Mutating an antibody Fv against an acyl carrier protein

The target is an acyl carrier protein from Streptomycetaceae: MNIKSRLEKIWAAHLECEDDFQSSDFFDCGGTSVTAVHLAADIQEEFGVEIDALEVVTHGDFLLLVNLIAERVAADSEGGH

The starting Fv, its heavy (H:) and light (L:) chains each numbered sequentially, is: VH: QVQLVQSGAEVKKPGSSVKVSCKASGGRLRGYPVSWVRQAPGQGLEWMGWIIAVLGKTNYAQKFQGRVIITADESSNTAYMELNSLKSEDTAVYYCAKKGVAYDYEDNTKHRVGFGIWGQGTMVTVSS VL: DIVLTQTPLSLPVSLGDQASISCRSSQSLLDKYGINYLHWYLQKPGQSPKLLIYKASNRFSGVPDRFSGSGSGTDFTLKISRVEAEDLGVYFCSQDLNFDAITFGAGTKLELK

Every verdict on binding here is computed from predicted structures, with nothing measured.

Problem. The first round puts asparagine in place of H:Arg30 and leucine in place of H:Gly31. The arginine rests on target Phe27 and forms salt bridges with Asp25 and Asp28 (unprefixed residues are the target's); the glycine grazes Phe27, Val57 and Thr58. Do these mutations improve recognition?

Solution. No, predicted recognition worsens greatly. No reliable pose emerges, so contacts cannot explain why, though lost charge pairing may contribute.

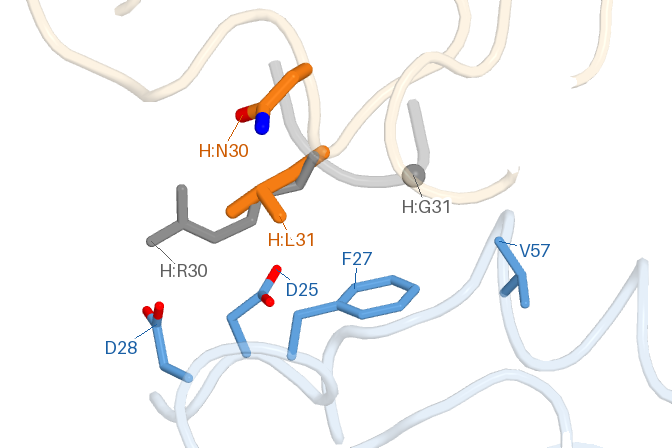
H:Asn30 and H:Leu31 overlaid on the parent's pose near Asp25, Phe27 and Asp28, with old side chains gray, new ones orange and target residues blue. The close-ups each come from a single predicted structure, whose polar contacts are dashed; a bond that most other predictions lack is treated as absent in the text.

Problem. Take glutamine in place of H:Asp107, which has a backbone hydrogen bond with Lys4, and valine in place of H:Thr109, which brushes Lys4, Leu63, Val66 and Asn67. Does this improve binding, or is it a liability?

Solution. It improves predicted binding, and this variant becomes the parent sequence. Glutamine keeps the bond, valine packs against Val66 and Asn67, and H:Lys110 gains a backbone hydrogen bond with Leu63, although H:Arg30 loses Asp25. Trading a hydroxyl for a methyl plausibly suits nonpolar Val66, but either mutation could be responsible.

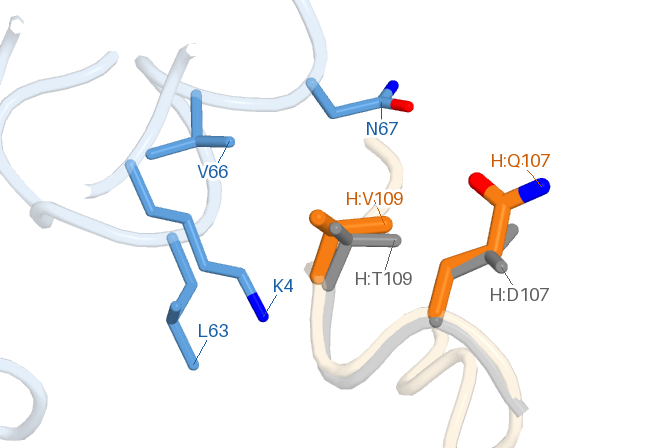
H:Gln107 and H:Val109 with Lys4, Leu63, Val66 and Asn67.

Problem. Next come tyrosine in place of H:Val54, which lies against Phe27, and phenylalanine in place of L:Lys32, which pairs with Glu50. We need a binder at least as good as the parent sequence. Does this clear the bar?

Solution. No, it is predicted to fall short. Tyrosine keeps Phe27 and hydrogen-bonds to Ser33's backbone, but phenylalanine only skims Ala75, and L:Phe99 leaves Thr58. Losing the Glu50 salt bridge may outweigh the gains.

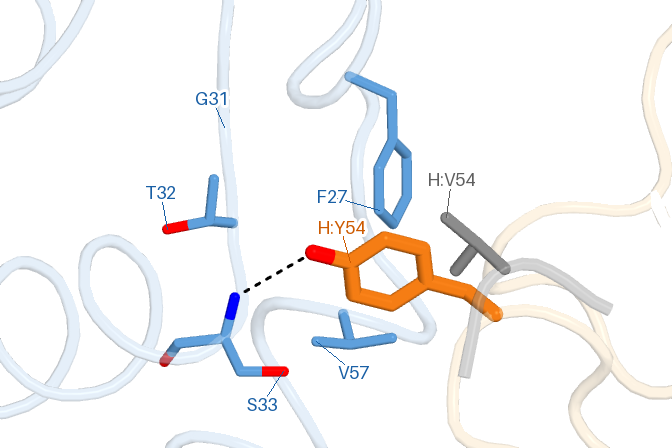
H:Tyr54 with Phe27, Ser33 and Val57.

Problem. Consider tyrosine in place of both H:Gly31, lightly touching Phe27, Val57 and Thr58, and L:Lys32, the partner of Glu50. Would this be a stronger or weaker candidate?

Solution. Far weaker, the prediction suggests. Without a trustworthy pose, crowding at the glycine site and a missing salt bridge remain guesses.

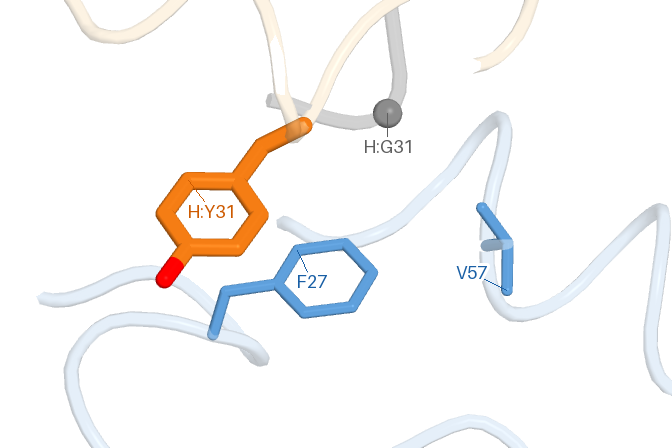
H:Tyr31 with Phe27 and Val57.

Problem. This round tries tyrosine in place of H:Arg30, which holds Phe27 and Asp28, and asparagine in place of L:Ile35, which scarcely reaches Glu71. Is that favourable or unfavourable?

Solution. Strongly unfavourable, as modelled. Asparagine hydrogen-bonds to Glu71, but L:Lys55 loses its salt bridge there, H:Tyr30 finds no lasting contact, and H:His111 stops packing against Asn67. H:Arg28 picks up Asp28, apparently too little compensation.

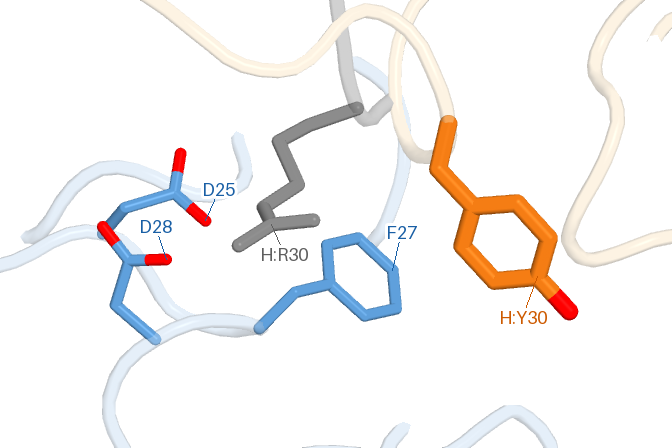
H:Tyr30 with Asp25, Phe27 and Asp28.

Problem. H:Val109 sits against Val66 and Asn67. Can you tell me whether tyrosine in its place weakens or strengthens the grip?

Solution. It weakens the predicted grip. The ring keeps both contacts and adds Lys4 and Ala70, yet H:Arg112 comes off Leu64. Extra bulk may disturb the rest of this loop, CDR-H3, so touching more need not help.

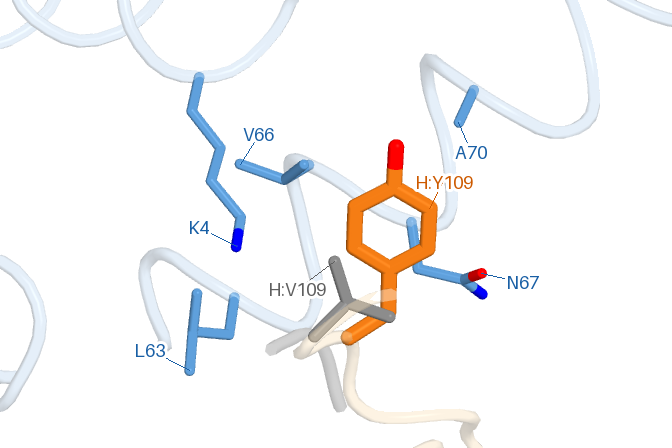
H:Tyr109 with Lys4, Val66, Asn67 and Ala70.

Problem. Now put threonine in place of H:Arg30, still on Phe27 and Asp28, and lysine in place of H:Leu55, which covers Val57. Does recognition improve?

Solution. No, computed recognition worsens. Threonine merely brushes Phe27, lysine hardly reaches Ser33, and H:Lys57 leaves Leu54. Both the lost salt bridge and the lost hydrophobic packing could matter.

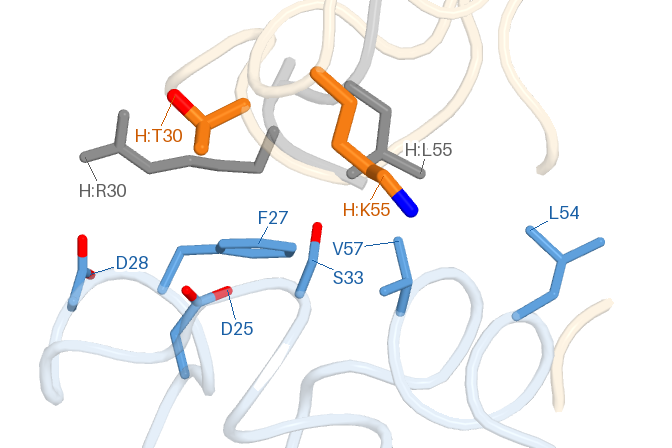
H:Thr30 and H:Lys55 with Phe27, Asp28, Ser33, Leu54 and Val57.

Problem. In CDR-H3, H:Arg112 hydrogen-bonds to Thr58's backbone and leans on Leu64. Does leucine in its place improve binding, or is it a liability?

Solution. It improves modelled binding and joins the parent sequence. Leucine packs against His59 and Leu64, suggesting that this patch suits a compact nonpolar group. H:Tyr32 gains Thr58 packing and a hydrogen bond to Asp61's backbone, and H:Arg30 regains Asp25, while H:Val101 slips back from Leu64.

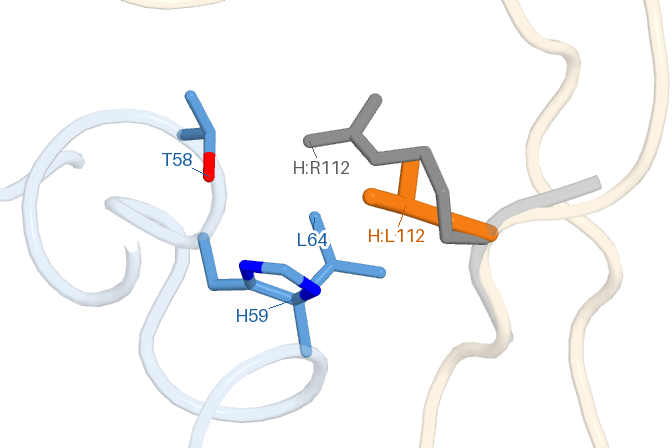
H:Leu112 with Thr58, His59 and Leu64.

Problem. Try serine in place of H:Tyr32, which rests on Thr58 and hydrogen-bonds to Asp25 and Asp61's backbone, plus alanine in place of L:Ile35, which grazes Glu71. Is this at least as good as the parent sequence?

Solution. Yes, it roughly matches it in prediction. Neither new residue holds a contact, and the salt bridges from H:Arg30 to Asp25 and L:Lys55 to Glu71 disappear. The contacts do not explain this tolerance.

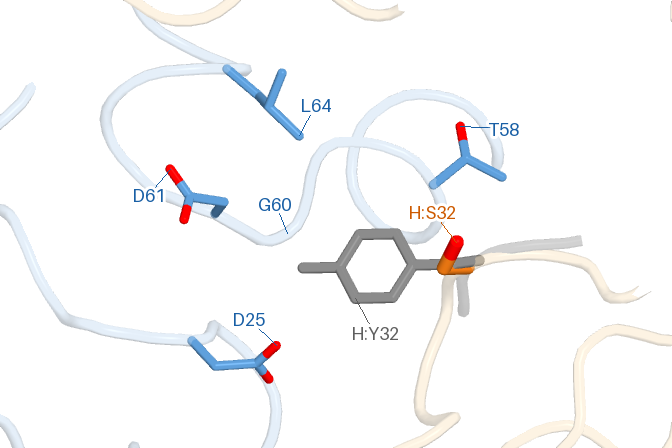
H:Ser32 with Asp25, Thr58 and Asp61.

Problem. In CDR-H1, H:Gly31 still only skims Phe27, Val57 and Thr58. Would glutamate in its place make a stronger or weaker candidate?

Solution. Neither; it seems equivalent in the model and is not kept. Glutamate packs against Phe27, and H:Asn108 bonds to Gln22. Those gains may be offset by the like charge of nearby Asp25 and by H:Tyr32 losing Asp25, Thr58 and Asp61.

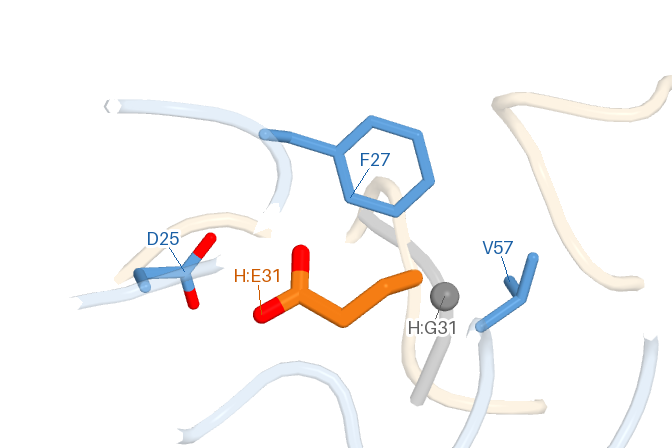
H:Glu31 with Asp25, Phe27 and Val57.

Problem. This round brings threonine in place of H:Val101, now just brushing Leu64, and valine in place of H:Ala102, which has no stable target contact. Is the pair favourable or unfavourable?

Solution. Favourable, by prediction, and both enter the parent sequence. Threonine settles against Leu64 while valine stays off the target. H:Asn108 gains a hydrogen bond to Gln22, though H:Arg30 loses Asp25 and H:Gln107 loses Lys4. The pair may reshape the loop, but their contributions cannot be separated.

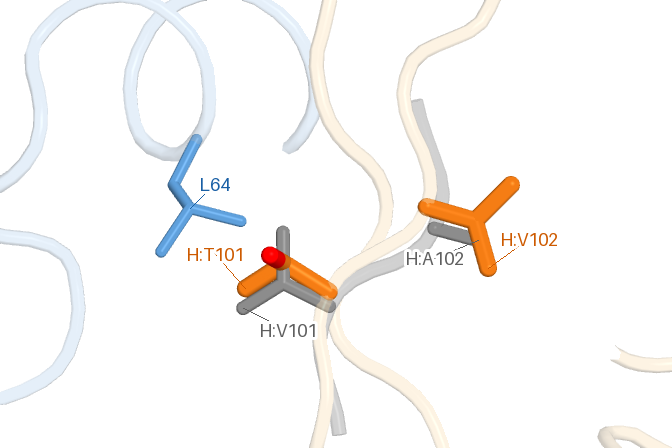
H:Thr101 and H:Val102 with Leu64.

Problem. Suppose we have histidine in place of H:Leu112, which contacts His59 and Leu64, and aspartate in place of L:Tyr33, which lies on Arg72 and Ala75. Would you say the grip weakens or strengthens?

Solution. It is expected to weaken. Histidine keeps both contacts and bonds to Thr58's backbone. Aspartate pairs with Arg72 but presses against negatively charged Glu71; the salt bridges to Glu50 and Glu71 vanish, as does H:His111's bond to Asn67. Repulsion is a plausible contributor.

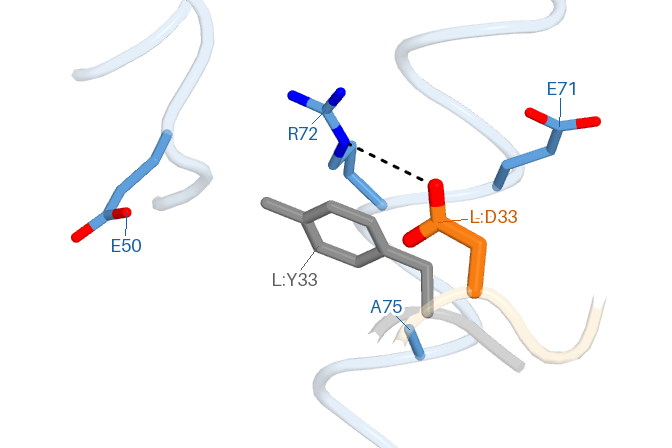
L:Asp33 with Glu50, Glu71, Arg72 and Ala75.

Problem. Next are methionine in place of H:Tyr32, which engages Asp25, Thr58 and Asp61, and alanine in place of H:Val109, seated on Val66 and Asn67. Do they confer better recognition?

Solution. No, predicted recognition declines. Methionine only grazes Thr58 and Leu64, alanine scarcely meets Asn67, and H:Asn108 loses its bonds with Lys4 and Gln22. Since H:Ser32 is tolerated in an earlier round, suspicion leans toward the small alanine, without proof.

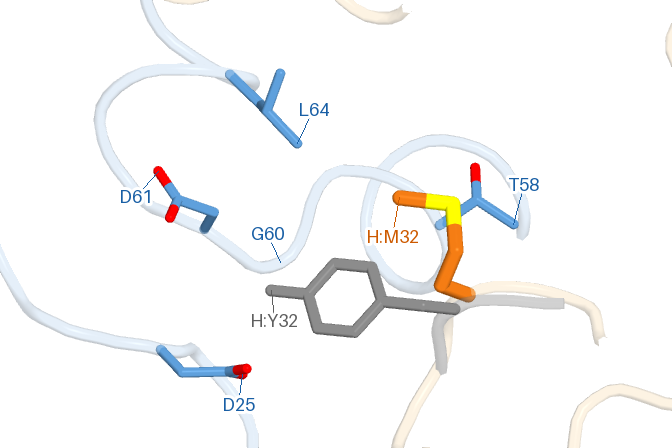
H:Met32 with Asp25, Thr58, Asp61 and Leu64.

Problem. H:Lys110 lies across Asp61, Leu63 and Leu64, with a salt bridge to Asp61 and a backbone bond to Leu63. Is alanine in its place an improvement or a liability?

Solution. It is a predicted liability. The backbone bond and both leucine contacts survive, but the salt bridge goes, and H:Asn108 loses Lys4. H:Tyr103 hydrogen-bonds to Asp61 instead, seemingly a poor substitute for a positive charge.

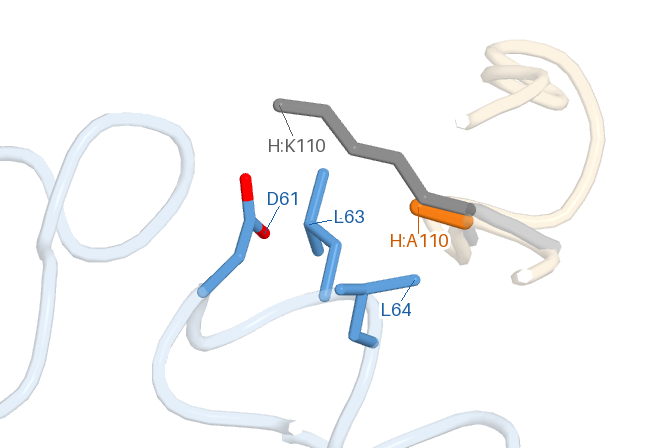
H:Ala110 with Asp61, Leu63 and Leu64.

Problem. Take leucine in place of that same H:Lys110, the partner of Asp61, with alanine in place of H:Lys99, which makes no lasting contact. Does this variant clear the bar set by the parent sequence?

Solution. No, its computed binding falls short. Leucine preserves the backbone bond and the packing on Leu63 and Leu64, while H:Ala99 stays off the target. The missing salt bridge would explain both replacements of H:Lys110, although the second mutation may also matter here.

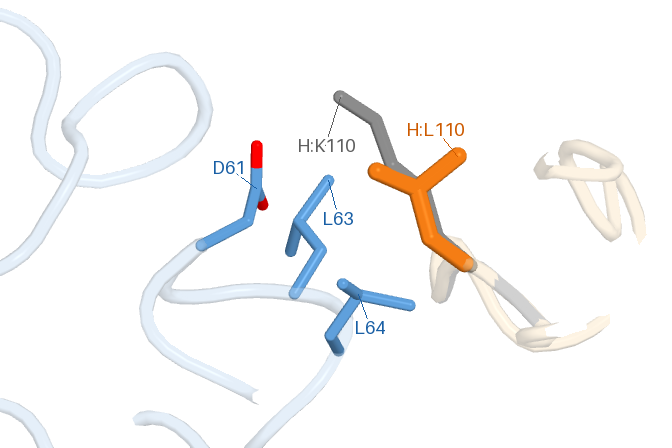
H:Leu110 with Asp61, Leu63 and Leu64.

Problem. Consider tyrosine in place of H:Gly31, in faint contact with Phe27, Val57 and Thr58, and aspartate in place of H:Tyr32, which holds Asp25, Thr58 and Asp61. Is this candidate stronger or weaker?

Solution. Weaker, according to the prediction. The new tyrosine spreads over Asp25, Phe27, Val57 and Gly60, so a ring can fit there. Aspartate makes no steady contact, perhaps repelled by Asp25 and Asp61, but neither mutation can be blamed alone.

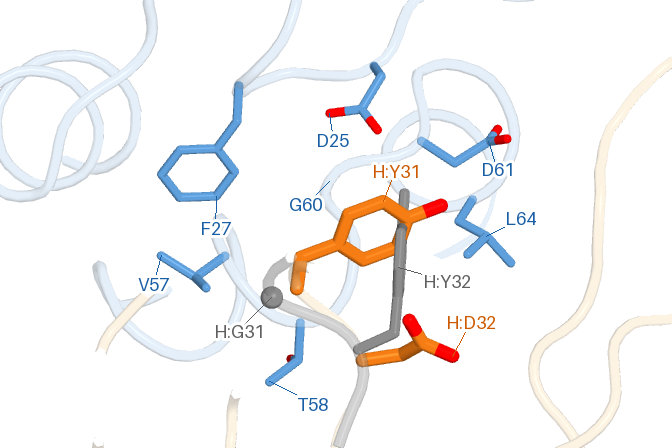
H:Tyr31 and H:Asp32 with Asp25, Phe27, Val57, Gly60 and Asp61.

Problem. Here we put tyrosine in place of H:Val54, resting on Phe27, and methionine in place of H:Thr101, resting on Leu64. Is that favourable or unfavourable?

Solution. Neither; it looks neutral in the model, and the parent sequence stays. Both contacts persist, and methionine also reaches Asp61. These sites seem to accept larger groups, which hints that the earlier setback with H:Tyr54 owes more to losing L:Lys32.

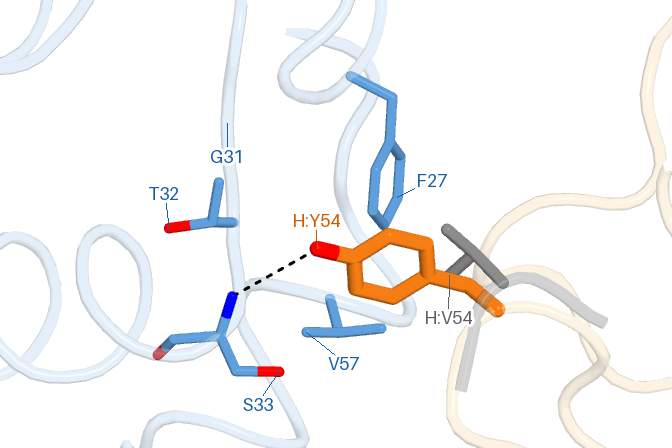
H:Tyr54 beside Phe27, Ser33 and Val57.

The best design carries H:Thr101, H:Val102, H:Gln107, H:Val109 and H:Leu112, all in CDR-H3. Its interface is confidently modelled, and it is predicted to bind far better than the starting Fv: VH: QVQLVQSGAEVKKPGSSVKVSCKASGGRLRGYPVSWVRQAPGQGLEWMGWIIAVLGKTNYAQKFQGRVIITADESSNTAYMELNSLKSEDTAVYYCAKKGTVYDYEQNVKHLVGFGIWGQGTMVTVSS VL: DIVLTQTPLSLPVSLGDQASISCRSSQSLLDKYGINYLHWYLQKPGQSPKLLIYKASNRFSGVPDRFSGSGSGTDFTLKISRVEAEDLGVYFCSQDLNFDAITFGAGTKLELK

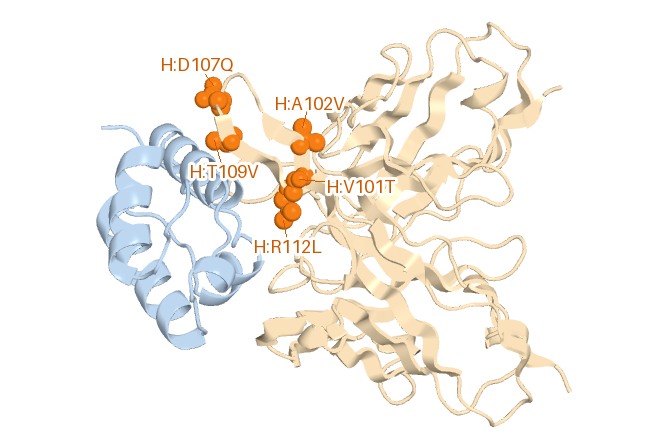
The whole final complex, with the target pale blue, the binder pale orange and mutated side chains as orange spheres.

What does this target want from a binder? The predictions favour a CDR-H3 fitted closely to the helical surface around Leu63, Leu64, Val66 and Asn67. That means moderately sized nonpolar side chains, as in H:Val109 and H:Leu112, and a positive charge facing Asp61, as in H:Lys110. H:Thr101 and H:Tyr103 add packing, while H:Asn108 and H:His111 supply hydrogen bonds.

Around that centre, the predictions favour keeping basic residues opposite the target's acids: H:Arg30 at Asp28, L:Lys32 at Glu50 and, less certainly, L:Lys55 at Glu71. Nonpolar or aromatic groups complete the interface, with H:Val54 on Phe27, H:Leu55 on Val57, H:Pro33 on Thr58 and L:Tyr33 on Arg72 and Ala75. Where these outer positions are tested, the mutations come in pairs, so their individual importance is inferred.

The predictions argue against removing those positive charges, replacing H:Val109 with a large ring or possibly a very small side chain, and placing acids beside Asp25 or Glu71, which is neutral at best. They favour new packing that leaves the main charge pairs and the neighbouring loop contacts in place.